Q: How can an antibody grip a largely helical surface where hydrophobic side chains lie among many acidic ones? The target is a SiaC family regulatory phosphoprotein domain-containing protein from Bacteroidota.

Its sequence is: MSVLEIPAKEAAPYVRFDEENATLQLKGKSYDDDVVMLFTMLRSKLKAFGDKNPEKLDVNIYLKYFNTSSSKCLFDLLMELKNMEDKGTKLKIIWNFVEGDEEMGEEIEDFRDSLDMDFDIEPLAEDL

The starting Fv is: VH: QVQLVQSGAEVKKPGSSVKVSCKASGYTSDFSFISWVRQAPGQGLEYLGYILPYYGYANYNDKFKGRVTITADKSTSTAYMELSSLRSEDTAVYYCARGDVLSDPFGDDVWGQGTMVTVSS VL: DVVMTQSPLSLPVTLGQPASISCRSSQSVQTRYGSYKIYWFQQRPGQSPRRLIYKVSNRASGVPDRFSGSGSGTDFTLKISRVEAEDVGVYYCMQRYKRYATFGQGTKLEIK

The predicted pose of the binder on its target:
Amino acid sequence: MSVLEIPAKEAAPYVRFDEENATLQLKGKSYDDDVVMLFTMLRSKLKAFGDKNPEKLDVNIYLKYFNTSSSKCLFDLLMELKNMEDKGTKLKIIWNFVEGDEEMGEEIEDFRDSLDMDFDIEPLAEDL
Amino acid sequence: QVQLVQSGAEVKKPGSSVKVSCKASGYTSDFSFISWVRQAPGQGLEYLGYILPYYGYANYNDKFKGRVTITADKSTSTAYMELSSLRSEDTAVYYCARGDVLSDPFGDDVWGQGTMVTVSS
Amino acid sequence: DVVMTQSPLSLPVTLGQPASISCRSSQSVQTRYGSYKIYWFQQRPGQSPRRLIYKVSNRASGVPDRFSGSGSGTDFTLKISRVEAEDVGVYYCMQRYKRYATFGQGTKLEIK
């Protein structure tokens, strides 16, 4: 059993993936060009986890900001989660955004609807 | 700058299948999607489904689920819609339309020229 | 499924006069964040549909400013301030918030 934990940087999110407890957390901001490598590693770990046919996975995403490059990475991550759900894993996904950021909330909703997924999109107070 | 060019008109017998192509020219992204919409003569627009070609993910209107298959070939920038077990009420013009998840998903901002499919004995 | 109901279905208009087309959804199509995914399309005789309005009130590129959209809740409206001969055709509203797109029945605009 392993835990992948990557501390936040100004331009890259905190990541914690705990396979034993079946939890995945992303928190912070994502706009560094190098986040693609971070997300590629995370997706690889997530795929390996999914290949073990886990019963569940709880996902929490709270990104105060993410750029277009990160949008692609996040959509790829959601597609991997969708694949896992299609194989029988029970997902509980909560994606938070800064309260009042309607443009962010709408973008996240467009992602959900494009993949016909069912996850919670909830505002949080600006100061975490 | 994106243009969608569809395959030519088809005449089909009841019980057969038809496969309509939709080739995109110009820029396409990993987030592009292609929707399919039909219009029977003198009637309104009816949505069939869509595909995200980069991912191969398709979603369908429940009314057509089981009879429609939407696919894509990324190497040729071409999406396909196949409708099986054709009936006379499937006689329609079939359109493809394009959107992008990141800019205005499901907005259908570019449309193909349409493909007339006639189902008759 | 969301049903989009247009009225009128036939709209004869004198050249130069205003026109108004109503579209009602059978359930709310408002996102949780206050926006609506409501679109208007024009189909001229013998042509493919053309997007006029996206997200309730935004004119698509190349659409004259005599076209405007408005609405909220379940009620949406397309207005043409002064109808021109080139405006003849069928107008469709569409929602794309719930699952897949659903279209209104269409409104045929004719010059009388």

A: It has to cover the hydrophobic groups while accommodating the charges around them. All structures and binding effects here are computed predictions, not measurements. H: and L: mark the binder's heavy and light chains, target residues have no prefix, and numbering is sequential along each chain.

Q: What is the net effect of H:F106L as a first step?

A: A large predicted loss. The CDR-H3 phenylalanine rests against D113 and S114, and with leucine no reliable pose emerges. The flat ring may suit that surface better, so it stays.

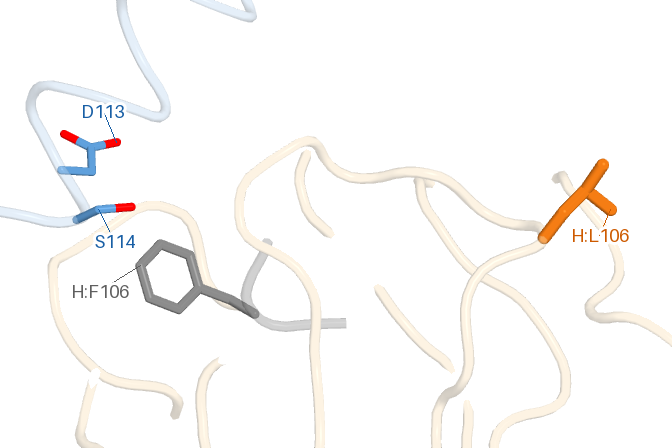
H:F106L is laid onto the earlier pose near D113 and S114, with the old side chain gray, the new one orange and target residues blue. In every panel, a dashed line is a polar contact in that particular model; the text follows the consensus of the predictions, so the two can differ.

Q: If the working design acquires L:Y33F/L:R99N, which way does binding move?

A: Upward, by prediction, and both are kept. In CDR-L1, L:F33 gives up tyrosine's hydrogen bond to the I121 backbone, retains F97 and G105, and adds E102, E106 and E109. In CDR-L3, L:N99 hydrogen-bonds to D116, where arginine has no steady partner. Either replacement could be responsible.

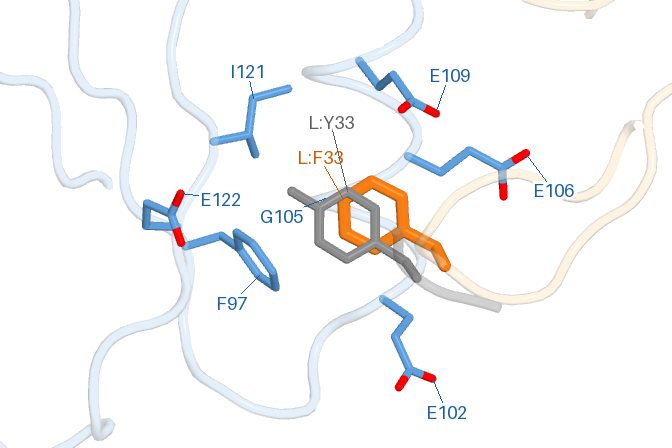
L:Y33F is shown with F97, G105, E109 and I121.

Q: Does H:P105N weaken the interaction?

A: Yes, the modelled interaction weakens, so proline stays. It only grazes S114, and asparagine makes no lasting contact. Proline's rigidity may help shape CDR-H3.

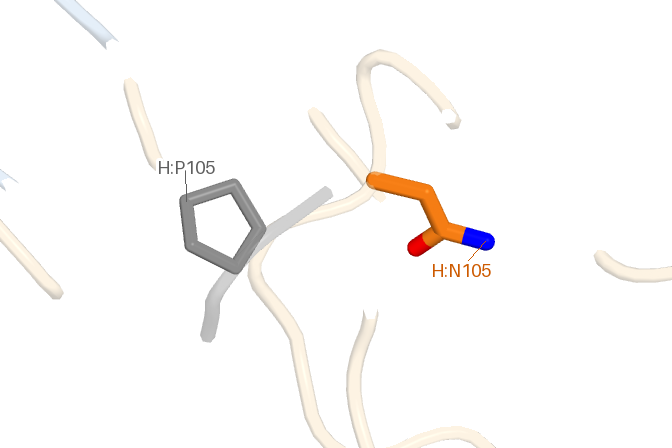
H:P105N is shown with the old binder laid onto the new pose.

Q: Is L:R32E a favourable replacement?

A: Yes, it is predicted to be, and it joins the working design. This CDR-L1 position trades a hydrogen bond to the I121 backbone for a salt bridge with R112 and a bond from its own backbone to E109. L:F33 also gains contact with I121. Together these seem to outweigh repulsion from E109.

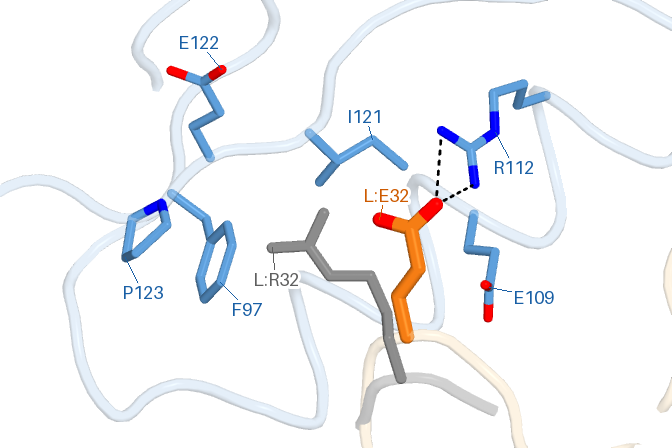
L:R32E is shown with E109, R112 and I121.

Q: H:Y57E/H:V101W: keep or toss?

A: Toss; predicted binding is far worse, with no dependable pose. H:Y57 in CDR-H2 lies against K82 and L115, while H:V101 in CDR-H3 meets F75, F111 and S114. Glutamate may sacrifice packing and tryptophan may be too bulky, but their effects cannot be separated.

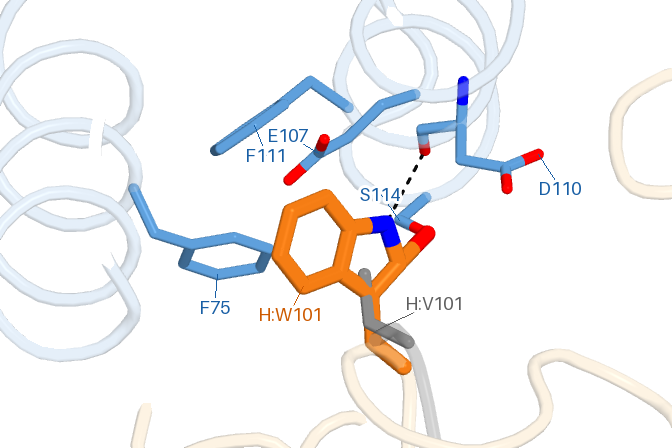
H:V101W is shown with F75, F111 and S114.

Q: Does H:Y55L outperform the working design?

A: No, it is predicted to fall far short. This CDR-H2 tyrosine covers F75 and M79 and hydrogen-bonds to D76. The variant cannot be placed with confidence, perhaps because leucine offers neither ring nor hydroxyl.

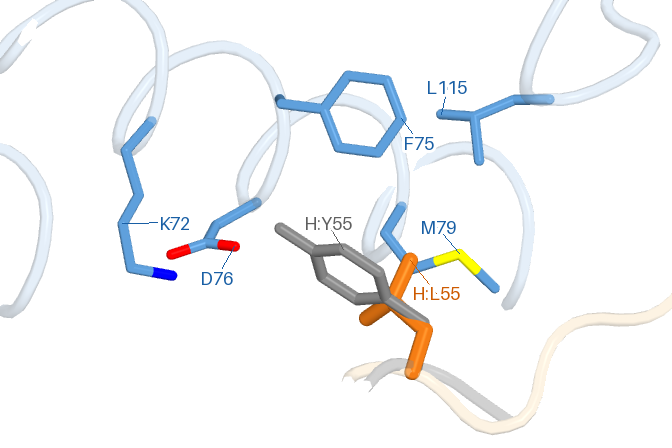
H:Y55L is laid onto the earlier pose near F75, D76 and M79.

Q: What is the net effect of H:Y50V/H:Y57D?

A: A large computed loss, with no trustworthy pose, so both CDR-H2 tyrosines stay. Valine cannot reproduce the hydrogen bond from H:Y50 to the S114 backbone, and aspartate probably covers K82 and L115 poorly. Either could account for the drop.

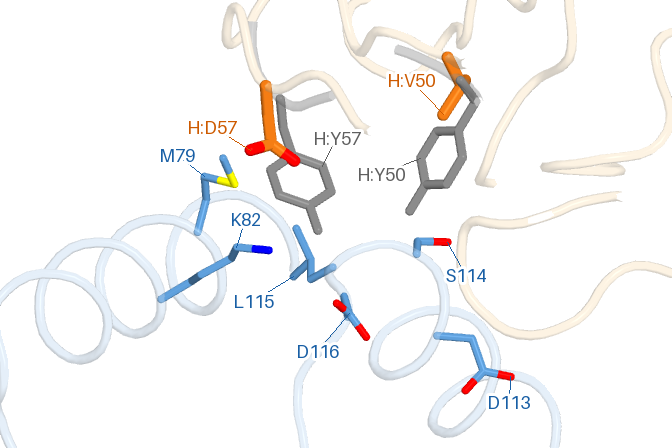
H:Y50V/H:Y57D is shown with K82, S114 and L115.

Q: With L:K98N, which direction would binding take?

A: Downward, by prediction, so lysine stays. This CDR-L3 residue leans on D113, a contact asparagine loses. Length and positive charge plausibly suit that acidic spot, and a new salt bridge from L:K37 to D113 does not make up the difference.

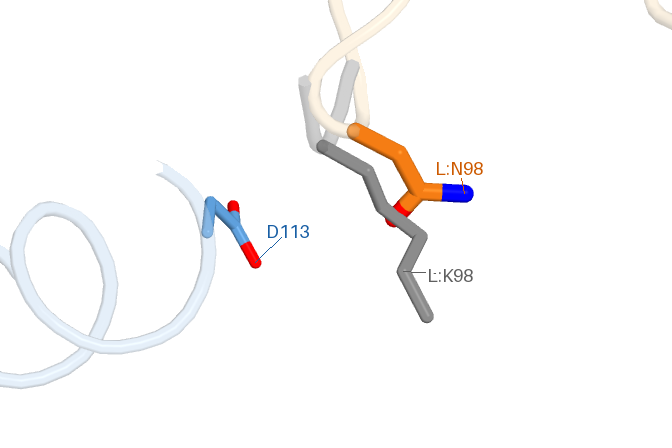
L:K98N is shown with D113.

Q: Does H:F31L loosen the interaction?

A: No, it is predicted to tighten, and leucine is carried forward. Both side chains touch K72 and F75 from CDR-H1, so the contacts alone do not explain the gain.

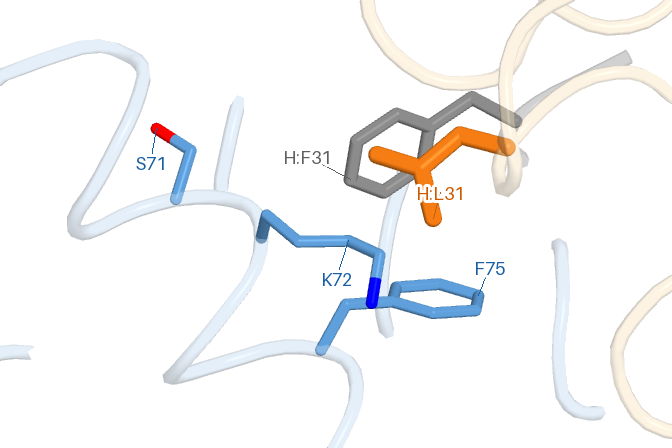
H:F31L is shown with S71, K72 and F75.

Q: Would L:F33N count as favourable?

A: No, it is strongly unfavourable in the predictions. Asparagine makes hydrogen bonds with E102 and E109 but abandons the ring's packing against F97, E106, E109 and I121. Polar bonds appear to be a poor substitute for that cover, so phenylalanine remains.

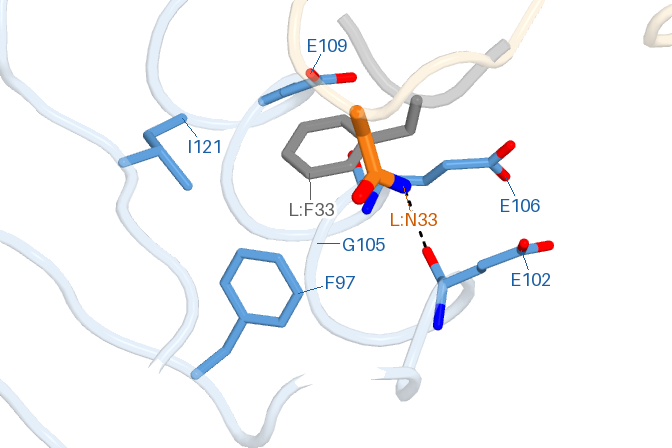
L:F33N is shown with F97, E102, E109 and I121.

Q: Keep or toss H:L31D?

A: Toss; computed binding worsens. Aspartate forms a salt bridge with K72, but neighbouring H:D30 loses its own, and position H:31 no longer touches F75. The replacement seems merely to move a charge pair at the cost of hydrophobic contact.

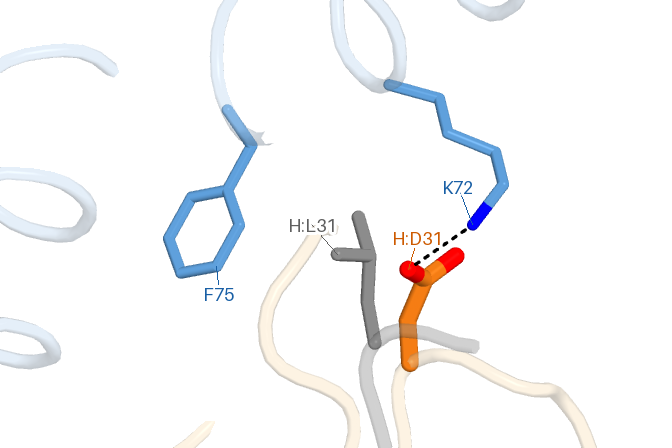
H:L31D is shown with K72 and F75.

Q: Does H:F33L do better than the working design?

A: Yes, it is predicted to bind better and is adopted. This CDR-H1 phenylalanine has no steady target contact, and leucine only brushes S114. Meanwhile H:V101 leaves S114 and L:K98 leaves D113, so the contacts offer no clear explanation.

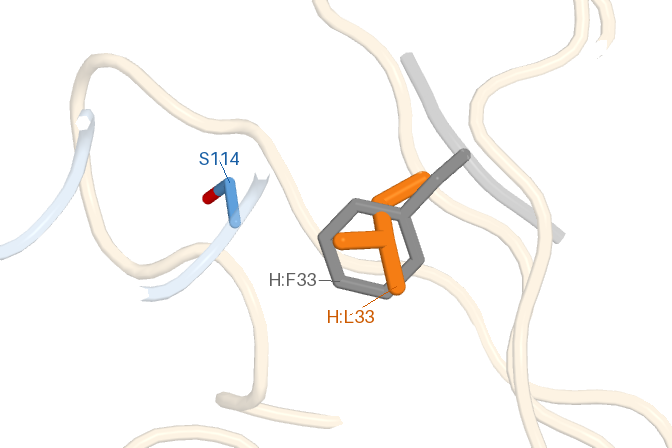
H:F33L is shown with S114.

Q: What does L:N99K do on balance?

A: Essentially nothing to predicted binding, so asparagine stays. Its hydrogen bonds to D116 and the D113 backbone give way to packing and a salt bridge with D116, apparently an even trade.

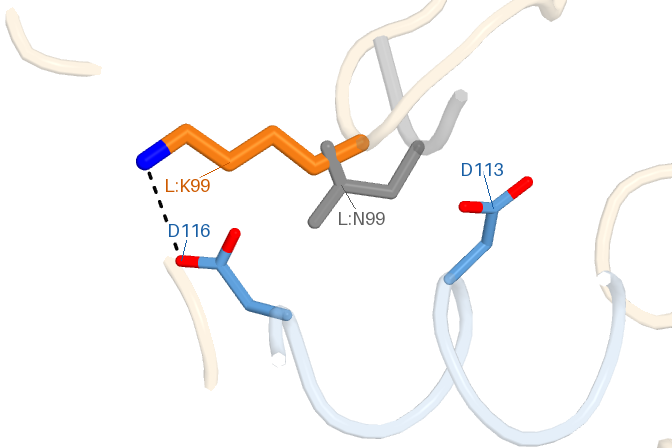
L:N99K is shown with D113 and D116.

Q: Suppose this step brings in H:F106N. Where does binding go?

A: Down, as modelled, so it is set aside. The ring now only skims D113 and S114, and asparagine holds neither. Such light contact explains little, though the ring may also support the loop.

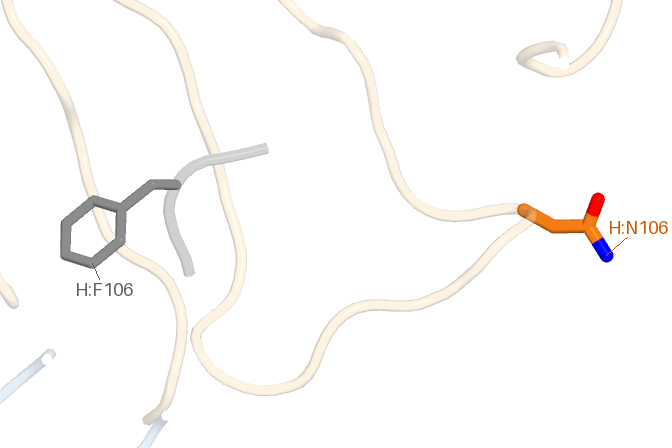
H:F106N is shown with the old binder laid onto the new pose.

Q: Does H:V101Y/H:P105S weaken binding?

A: Yes, the predicted drop is large, and the pose becomes uncertain. Valine sits against F75 and F111, and proline against D110. Tyrosine might crowd the site or serine might slacken the loop; this step cannot distinguish them, and neither is kept.

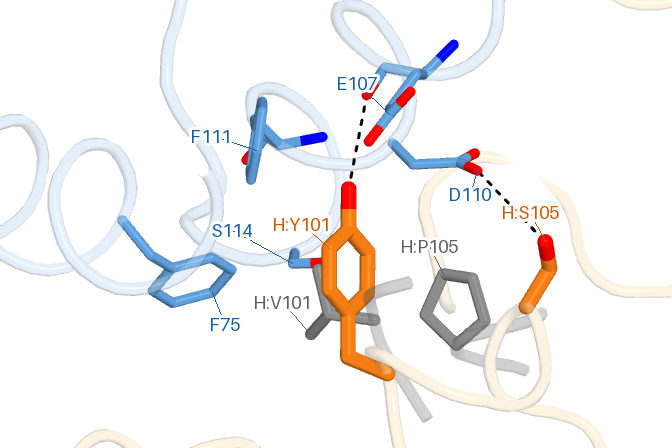
H:V101Y/H:P105S is shown with F75, D110 and F111.

Q: Is H:L52Q favourable for binding?

A: No, it is predicted to be much worse and is dropped. Like leucine, glutamine touches F75 from CDR-H2, and it adds a hydrogen bond to the S114 backbone. Burying an amide beside F75 may cost more than that bond returns.

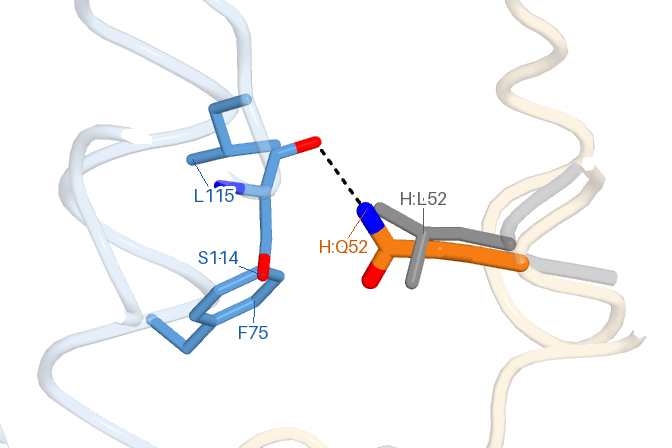
H:L52Q is shown with F75, S114 and L115.

Q: And H:L52F/L:E32Y, keep or toss?

A: Toss; expected binding declines. H:F52 reaches both F75 and S114, while L:Y32 loses the R112 salt bridge and scarcely meets P123. The lost charge pair is a plausible cause, but so is the added bulk at H:52.

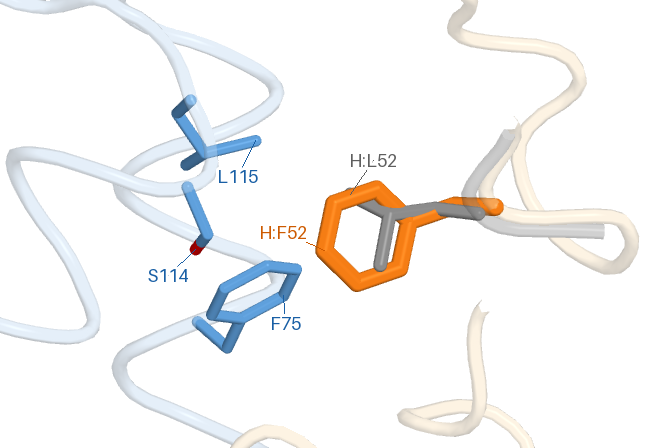
H:L52F is shown with F75, S114 and L115.

Q: Which design is best overall?

A: The one carrying H:F31L/H:F33L/L:R32E/L:Y33F/L:R99N. It is predicted to bind far better than the start, with a confidently modelled interface.

Its sequence is: VH: QVQLVQSGAEVKKPGSSVKVSCKASGYTSDLSLISWVRQAPGQGLEYLGYILPYYGYANYNDKFKGRVTITADKSTSTAYMELSSLRSEDTAVYYCARGDVLSDPFGDDVWGQGTMVTVSS VL: DVVMTQSPLSLPVTLGQPASISCRSSQSVQTEFGSYKIYWFQQRPGQSPRRLIYKVSNRASGVPDRFSGSGSGTDFTLKISRVEAEDVGVYYCMQRYKNYATFGQGTKLEIK

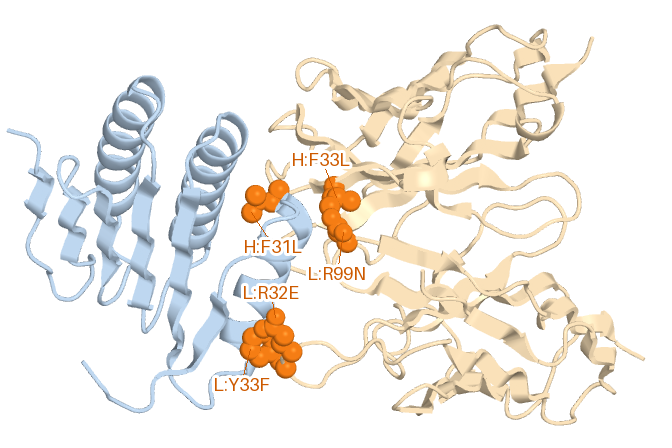
The final complex shows the target in pale blue and the binder in pale orange, with side chains that differ from the start as orange spheres.

Q: What does this target want from a binder?

A: Around F75 and F111, the predictions favour modest hydrophobic side chains: leucine at H:31 and H:52, and probably valine at H:101, which is only replaced in pairs. Leucine is also preferred to phenylalanine at H:33. Rings are favoured at H:Y55, spanning F75, D76 and M79, at L:F33, over F97 and I121, and at H:F106, beside the rigid H:P105. The case for H:Y50 and H:Y57 rests on paired replacements.

Among the charges, they favour glutamate at L:32 facing R112, asparagine or lysine at L:99 facing D116, and lysine at L:98. The best design also pairs H:D30 with K72, L:K37 with D110, and L:R96 with D110 and D113, though these positions are never varied.

The predictions discourage polar replacements at H:31, H:52 and L:33, where binding is expected to fall even when a new hydrogen bond or salt bridge forms.